Engineer: The site on this nucleotidyltransferase domain-containing protein from Pseudomonadota mixes hydrophobic and polar side chains across helix, loop and strand. A binder has to cover the greasy parts while finding partners for any polar groups it takes away from water.

The target sequence is: MTDSLTNPMMIDQILQAMPKVWAIYRFGSAGTPFERSDSDLDLAILTPRPANNLARWALAQDLARQLRRDVDLVDLQSASVVLRHQVFHQGQRIYCADRFAAEEFESRALSDYVRLNEARRGILQDIYAWGRIHAG

The starting nanobody is: QWQLVESGGGLVQAGGSLRLSCTASGFTVSDAHNGWYRQTAGNEREWVALINMDDATLYADSVKGRFTISRDNAKNTVYLQMNSLKPEDTAVYYCTATIQEDDGTGTRYWGQGTPVTVSS

Here is the predicted structure of the unmutated complex.
């Protein structure tokens, strides 16, 4: 099977296991010049509610068996702020059933990441300011 | 109790057209992901097309631009319009419907299949 057929087959299998997905993303090293046939395949799903963990794990195992490579299947509703940002910044949306829901979630994930970085920067600035006062 | 019944298969010359129908009973096609697969002797089933609950469609590269999946909710029927048929399209065509269970997982139902033969 060619790489152009891999996405449609993965999408159909994901939809078979989880029919009410809003969007599916592919991220990580897949599709880059450094991709190997045994490289991990990183996929993310966005559903209206957190995905059933057992079903997600079983789906990832089935995909791994079929594609003969390790598969990570991220549930975006349960993912960290950092991981959500990674998926949306570095990944590609390969399937979209509800564009408005997907774009709203993507926008919120970006906003959350910005706020996280501002909070971290403020903590570092406070530590630096505290260090100057007490050290000096 | 849930059934999918395909029809519309047959023998057609290369370059010709066929329209396959898949009528559902026991569930509403608009509440499901619907699709078509095909199978030639000695090979695994090959995915052909899908239409989701929001009418988004996706096609295998081998049929893009020649095949069109559609749904008629009033007739509870899914169609596959096959144009510019080639001998390599010869297969048994199966329709599918995938329905979400209460736990969020899907259950896929299959029709019995309708044979399509495309002669040179």
């Amino acid at each position: 099977m060619t790489d152009s057929l891999t996405n449609p087959m993965m999408i159909d299998q994901i939809l078979q296991a989880m029919p009410k997905v809003w969007a599916i993303y592919r991220f990580g090293s897949a599709g880059t010049p450094f991709e190997r046939s045994d490289s991990d395949l990183d996929l993310a799903i966005l559903t209206p509610r957190p995905a059933n963990n057992l079903a997600r794990w079983a789906l990832a195992q089935d995909l791994a068996r079929q594609l003969r490579r390790d598969v990570d299947l991220v549930d975006l509703q349960s993912a960290s702020v950092v991981l959500r940002h990674q998926v949306f910044h570095q990944g590609q949306r390969i399937y979209c059933a509800d564009r408005f829901a997907a774009e709203e979630f993507e926008s919120r994930a970006l906003s959350d990441y910005v706020r996280l970085n501002e909070a971290r920067r403020g903590i570092l600035q406070d530590i630096y300011a505290w260090g100057r006062i007490h050290a000096g | 109790q849930w059934q999918l019944v395909e029809s519309g298969g047959g023998l057609v010359q290369a370059g010709g057209s066929l329209r396959l129908s898949c009528t559902a009973s026991g569930f509403t096609v608009s509440d499901a992901h619907n699709g078509w697969y095909r199978q030639t002797a000695g090979n695994e089933r090959e995915w052909v097309a899908l239409i989701n609950m929001d009418d988004a469609t996706l096609y295998a590269d081998s049929v893009k631009g020649r095949f069109t999946i559609s749904r008629d909710n009033a007739k509870n029927t899914v169609y596959l319009q096959m144009n510019s048929l080639k001998p390599e399209d010869t297969a048994v065509y199966y329709c599918t419907a995938t329905i979400q269970e209460d736990d969020g997982t899907g259950t896929r139902y299959w029709g019995q299949g309708t044979p399509v033969t495309v002669s040179s």

Analyst: All the structures and binding effects discussed here are computed predictions, not measurements. Numbering is sequential along each chain and follows no antibody scheme. Each mutant is compared with the parent, meaning the best design so far.

Engineer: What does Gly106Arg do in the binder's CDR3?

Analyst: Gly106 forms a backbone-to-backbone hydrogen bond with target Ala17. With arginine, predicted binding is far weaker, so glycine stays. The mutant cannot be placed reliably on the target. Such a close backbone approach probably leaves little room for a side chain.

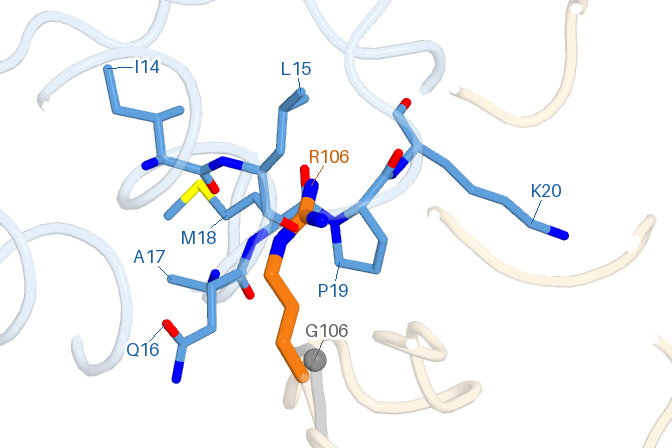
Gly106Arg is overlaid on the parent's pose near target Gln16, Ala17 and Pro19, with the old residue gray, the new one orange and the target blue. In every panel, a dashed line is a polar contact in that particular model; the text counts only contacts that most of the models share.

Engineer: And Met53Leu together with Leu58Phe, in CDR2?

Analyst: Met53 rests against target Pro19 and Lys20, and Leu58 against target Ile11. This mutant ranks higher and becomes the parent. Leu53 keeps only the Lys20 contact, while Phe58 reaches target Tyr95 as well as Ile11. The broader aromatic surface may help, but this pair alone cannot tell us which substitution matters.

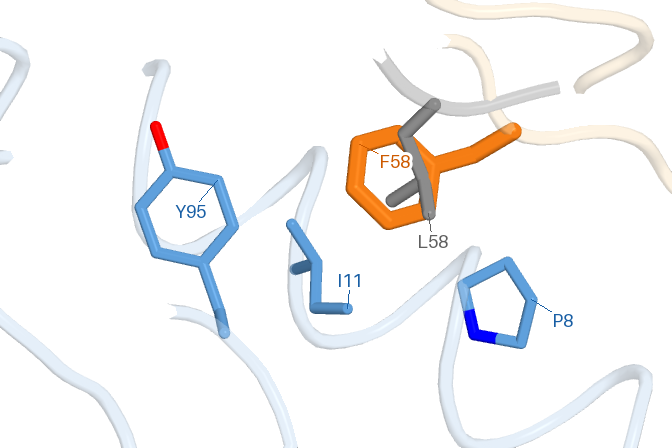
Leu58Phe is shown with target Pro8, Ile11 and Tyr95.

Engineer: What about His33Phe in CDR1?

Analyst: His33 lies against target Leu15 and Pro19 and hydrogen-bonds to the Pro19 backbone. Predicted affinity decreases sharply, and the parent stands. No dependable complex emerges. Phenylalanine offers a ring but no side-chain donor, so it may leave a backbone carbonyl without a partner.

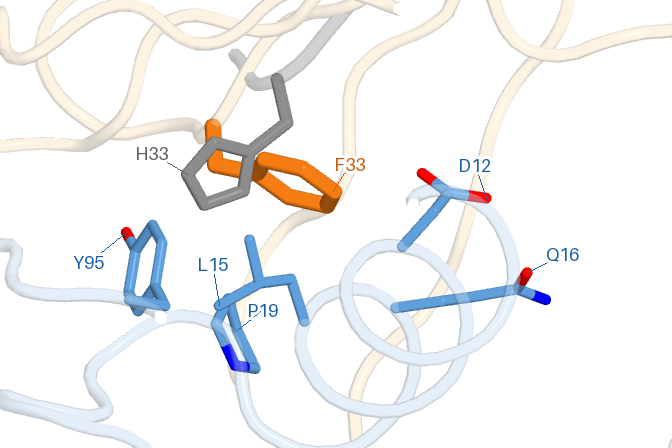
His33Phe appears among target Asp12, Leu15, Gln16, Pro19 and Tyr95.

Engineer: How does His33Ile compare?

Analyst: It replaces the same ring and hydrogen bond at target Pro19, and it ranks far lower. The binding geometry is again uncertain, and histidine stays. Together, these two mutants suggest that hydrophobicity cannot stand in for histidine's shape and polarity.

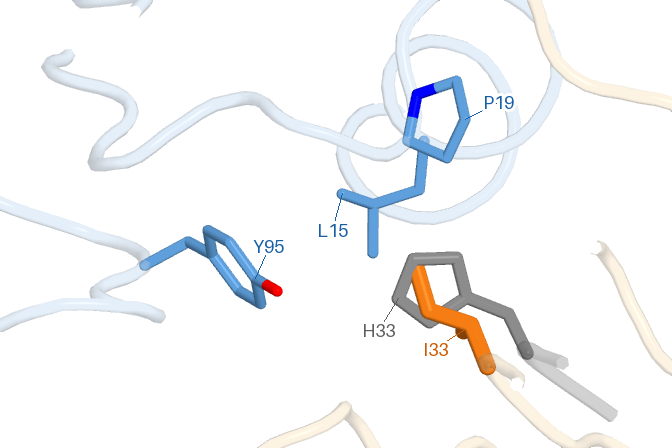
His33Ile is drawn beside target Leu15, Pro19 and Tyr95.

Engineer: What happens with Leu50His in CDR2?

Analyst: Leu50 sits against Asp12 and Leu15 on the target helix. Computed binding goes down steeply, so leucine remains. There is no trustworthy pose to inspect, but a rigid polar ring may fit poorly where an aliphatic side chain meets the helix.

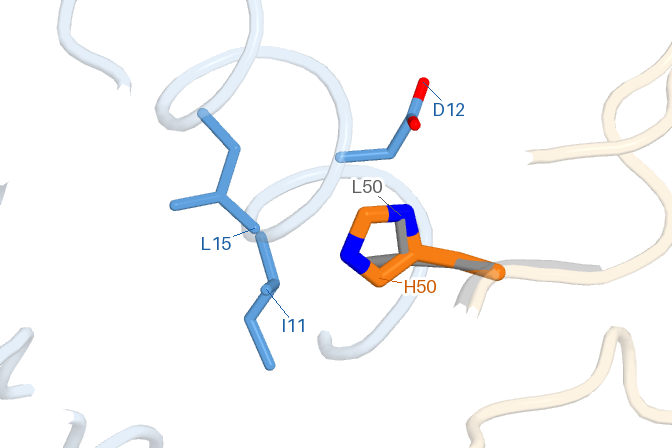
Leu50His is superimposed on the parent's pose by target Ile11, Asp12 and Leu15.

Engineer: And Gly106Ala combined with Arg108Ser in CDR3?

Analyst: Gly106 bonds to the target's Ala17 backbone. Arg108 forms a salt bridge with target Asp12 and both contacts and hydrogen-bonds to target Gln16. The mutant ranks far lower, and neither substitution is kept. Its placement is unresolved. Serine lacks arginine's charge and reach, and alanine may crowd the backbone contact, but their effects cannot be separated.

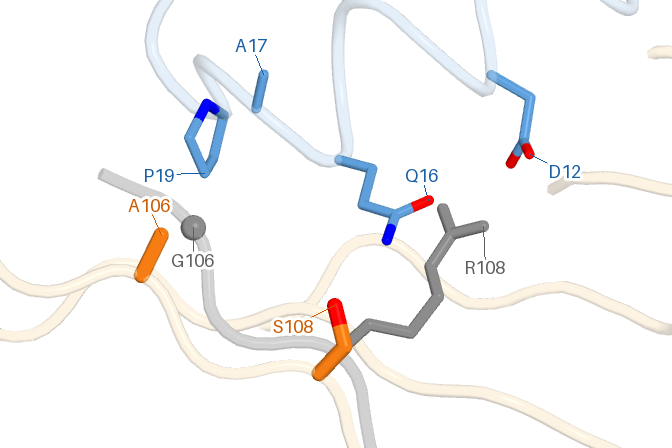
Gly106Ala and Arg108Ser are laid onto the parent's pose near target Asp12, Gln16, Ala17 and Pro19.

Engineer: What does Thr57Arg do in CDR2?

Analyst: Thr57 has no lasting contact with the target. Predicted affinity is essentially unchanged, and threonine stays. Arginine finds no steady partner either, which probably explains why the added charge matters so little.

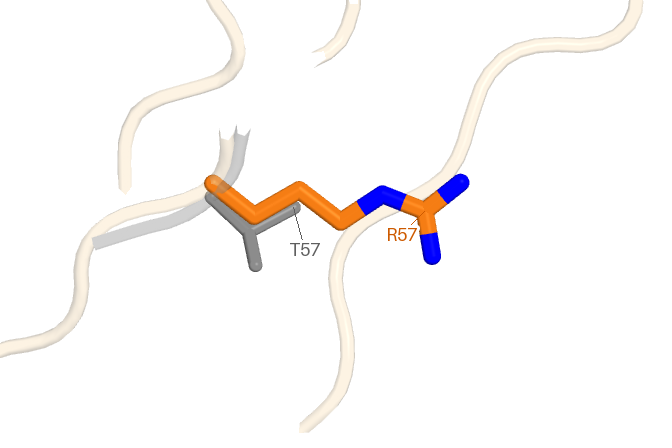
Thr57Arg is shown with no target residue close enough to draw.

Engineer: How about Asp54Pro in the same loop?

Analyst: Asp54 only grazes target Ala97. Predicted binding is weaker, so the parent stands. Proline grazes Ala97 too, but other contacts shift. Binder Tyr37 gains packing against target Asp12, while binder Phe58 loses target Ile11, binder Asp61 loses target Leu5, and binder Arg108 loses its hydrogen bond to target Gln16. Proline's constrained backbone may change how the whole nanobody sits.

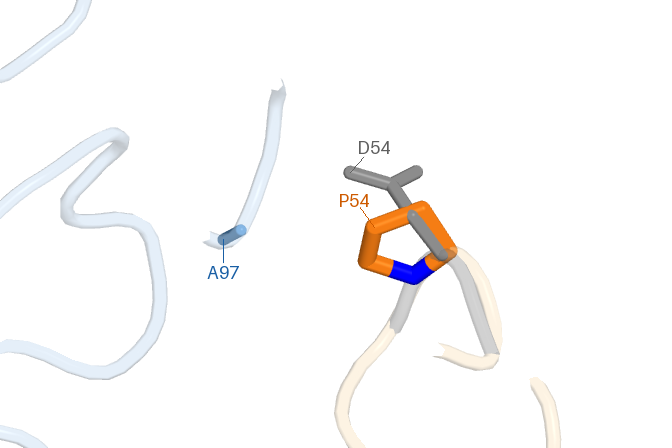
Asp54Pro is shown by target Ala97, with the parent overlaid on the mutant's pose.

Engineer: And Asn52Ala, also in the binder's CDR2?

Analyst: That asparagine hydrogen-bonds to target Tyr95. Predicted affinity increases, making this mutant the parent. Ala52 now packs against Tyr95, binder Asp54 gains both packing and a hydrogen bond there, and binder Phe58 reaches target Pro8. Binder Leu50 and Asp61 lose their contacts with target Leu15 and Leu5, respectively. The smaller side chain may let the loop settle around the tyrosine while a neighbor takes over the polar role.

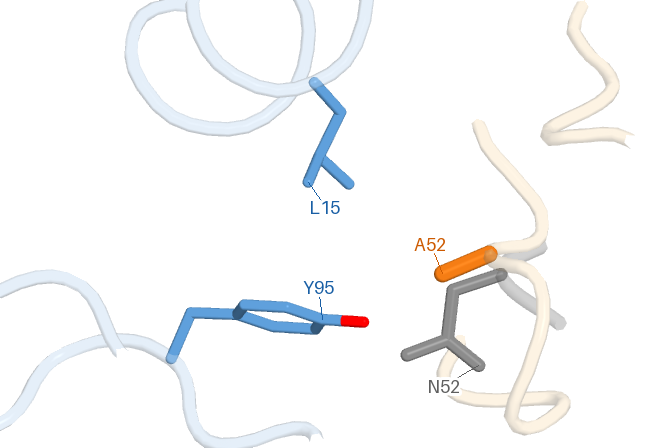
Binder Asn52Ala appears with target Leu15 and Tyr95.

Engineer: What about Gly104Asp in CDR3?

Analyst: Gly104 brushes target Ala17, Met18 and Pro19. The mutant ranks about level and is not carried forward. Asp104 makes a salt bridge with target Arg49, while binder Leu53 loses target Lys20. That loss, or the cost of stripping water from the charges, may offset the new bridge.

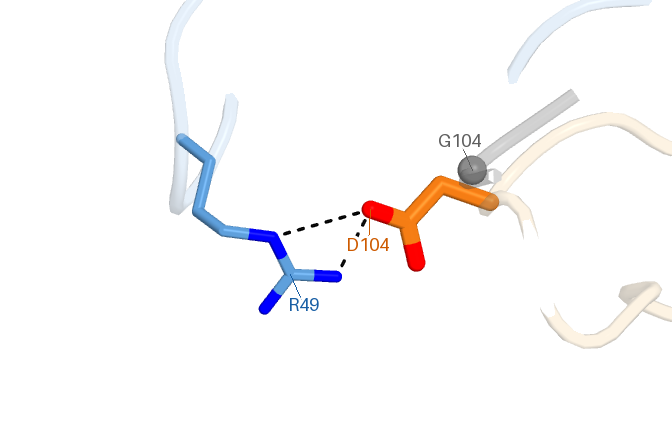
Gly104Asp is drawn with target Arg49.

Engineer: How does Asp54Gly fare?

Analyst: In this parent, Asp54 contacts and hydrogen-bonds to target Tyr95. Computed binding hardly moves, and aspartate stays. Glycine makes no persistent contact, so those interactions appear dispensable. This fits the idea that proline's penalty comes from its backbone constraint.

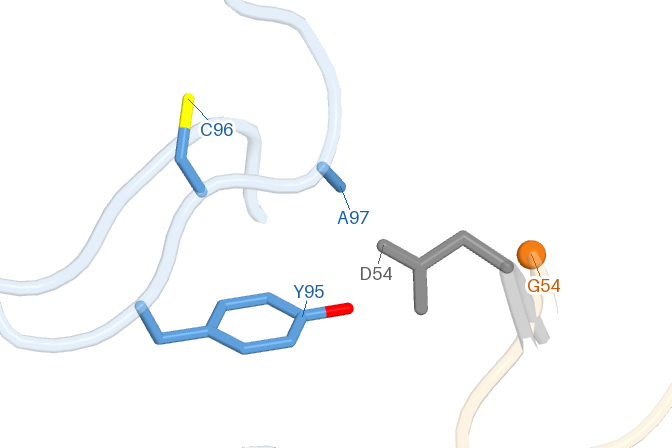
Asp54Gly is shown beside target Tyr95, Cys96 and Ala97.

Engineer: What does Leu50His do now that the parent has Ala52?

Analyst: Here Leu50 packs only against target Asp12. Predicted binding is again far weaker, and leucine is retained. No reliable pose results, which suggests that histidine's shape or polarity is a poor fit in both backgrounds.

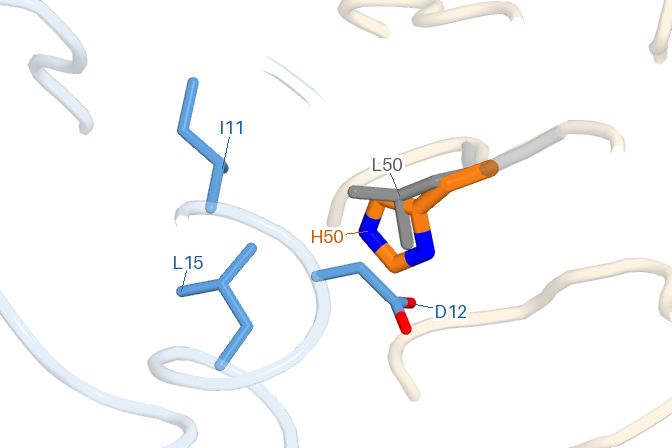
Leu50His is overlaid on this parent's pose near target Ile11, Asp12 and Leu15.

Engineer: And Gln100Ala in CDR3?

Analyst: Gln100 lies against target Pro19 and Lys20. Computed binding goes up, and this becomes the parent. Alanine keeps both contacts. Binder Thr105 gains one with the target's Asn52, while binder Leu53 loses target Lys20. A methyl group may supply the useful packing without the cost of confining a long polar side chain.

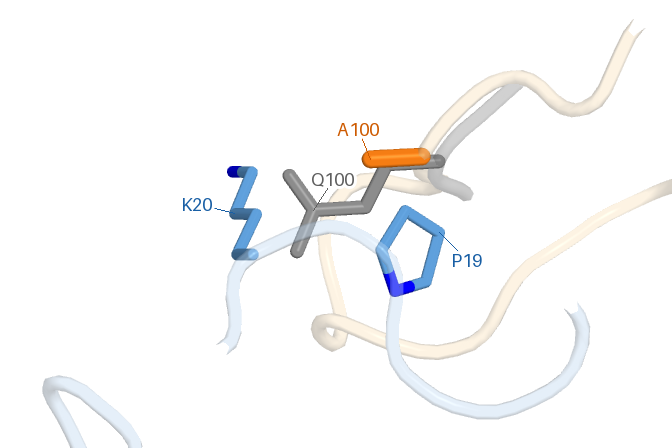
Gln100Ala appears beside target Pro19 and Lys20.

Engineer: What about Leu53Met, which restores the starting residue?

Analyst: Leu53 now only skims target Pro19. Predicted affinity stays about the same, so leucine remains. Methionine's contact is just as marginal. This points to Phe58 as the source of the earlier paired gain, although the background has since changed.

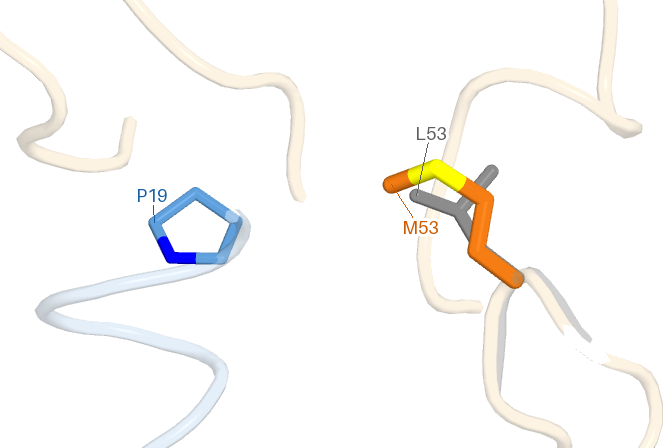
Leu53Met is drawn near target Pro19.

Engineer: And Asp55Gly in CDR2?

Analyst: Asp55 has no stable partner on the target. The mutant ranks alongside the parent and is not adopted. Glycine has no partner either, so this side chain probably contributes little to the interface.

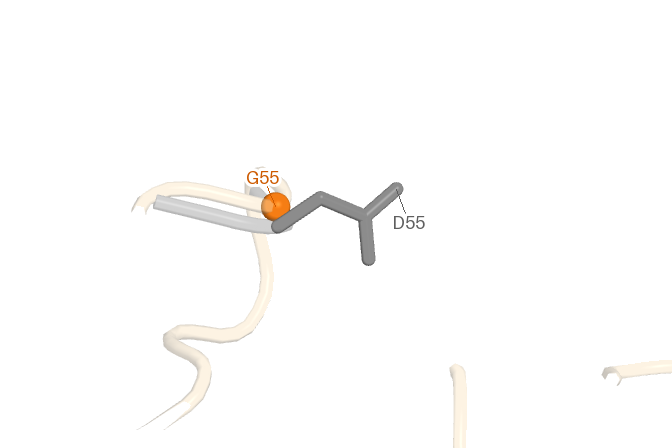
Asp55Gly is shown with no target residue within drawing range.

Engineer: Which design ranks highest overall?

Analyst: The one carrying Asn52Ala, Met53Leu, Leu58Phe and Gln100Ala. It ranks far higher than the start, and its interface is predicted with confidence.

Its sequence is: QWQLVESGGGLVQAGGSLRLSCTASGFTVSDAHNGWYRQTAGNEREWVALIALDDATFYADSVKGRFTISRDNAKNTVYLQMNSLKPEDTAVYYCTATIAEDDGTGTRYWGQGTPVTVSS

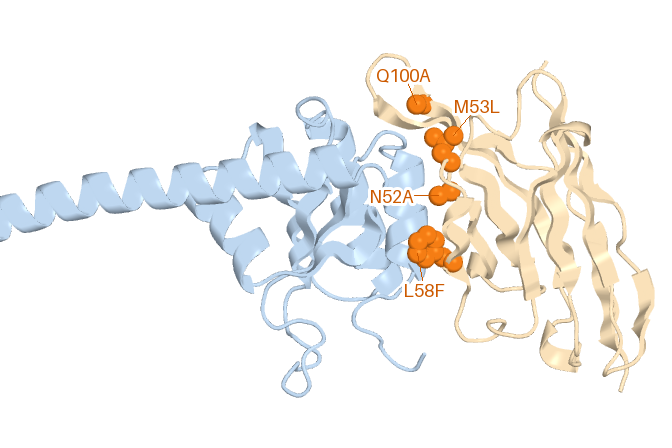
The whole final complex shows the target in pale blue and the binder in pale orange, with side chains that differ from the start as orange spheres.

Engineer: So what does this target want from a binder?

Analyst: Along the target helix, the predictions favor polar partners set among packing residues. Binder Arg108 supplies charge and reach to target Asp12 and Gln16, and framework Tyr37 hydrogen-bonds to target Asp12 and Gln13. The binder's Trp47, Leu50 and Thr98 pack alongside.

Around target Ala17 to Lys20, they favor a close fit, with a hydrogen-bonding histidine at binder position 33, glycine at 106 and a small alanine at 100. At target Tyr95, they favor the binder's compact Ala52 and probably its aromatic Phe58.

The substitutions tried at binder positions 53, 55, 57 and 104 make little predicted difference, even when one adds a salt bridge. The predictions argue against hydrophobic replacements for His33, histidine at 50, proline at 54, arginine at 106, and giving up Gly106 and Arg108 together.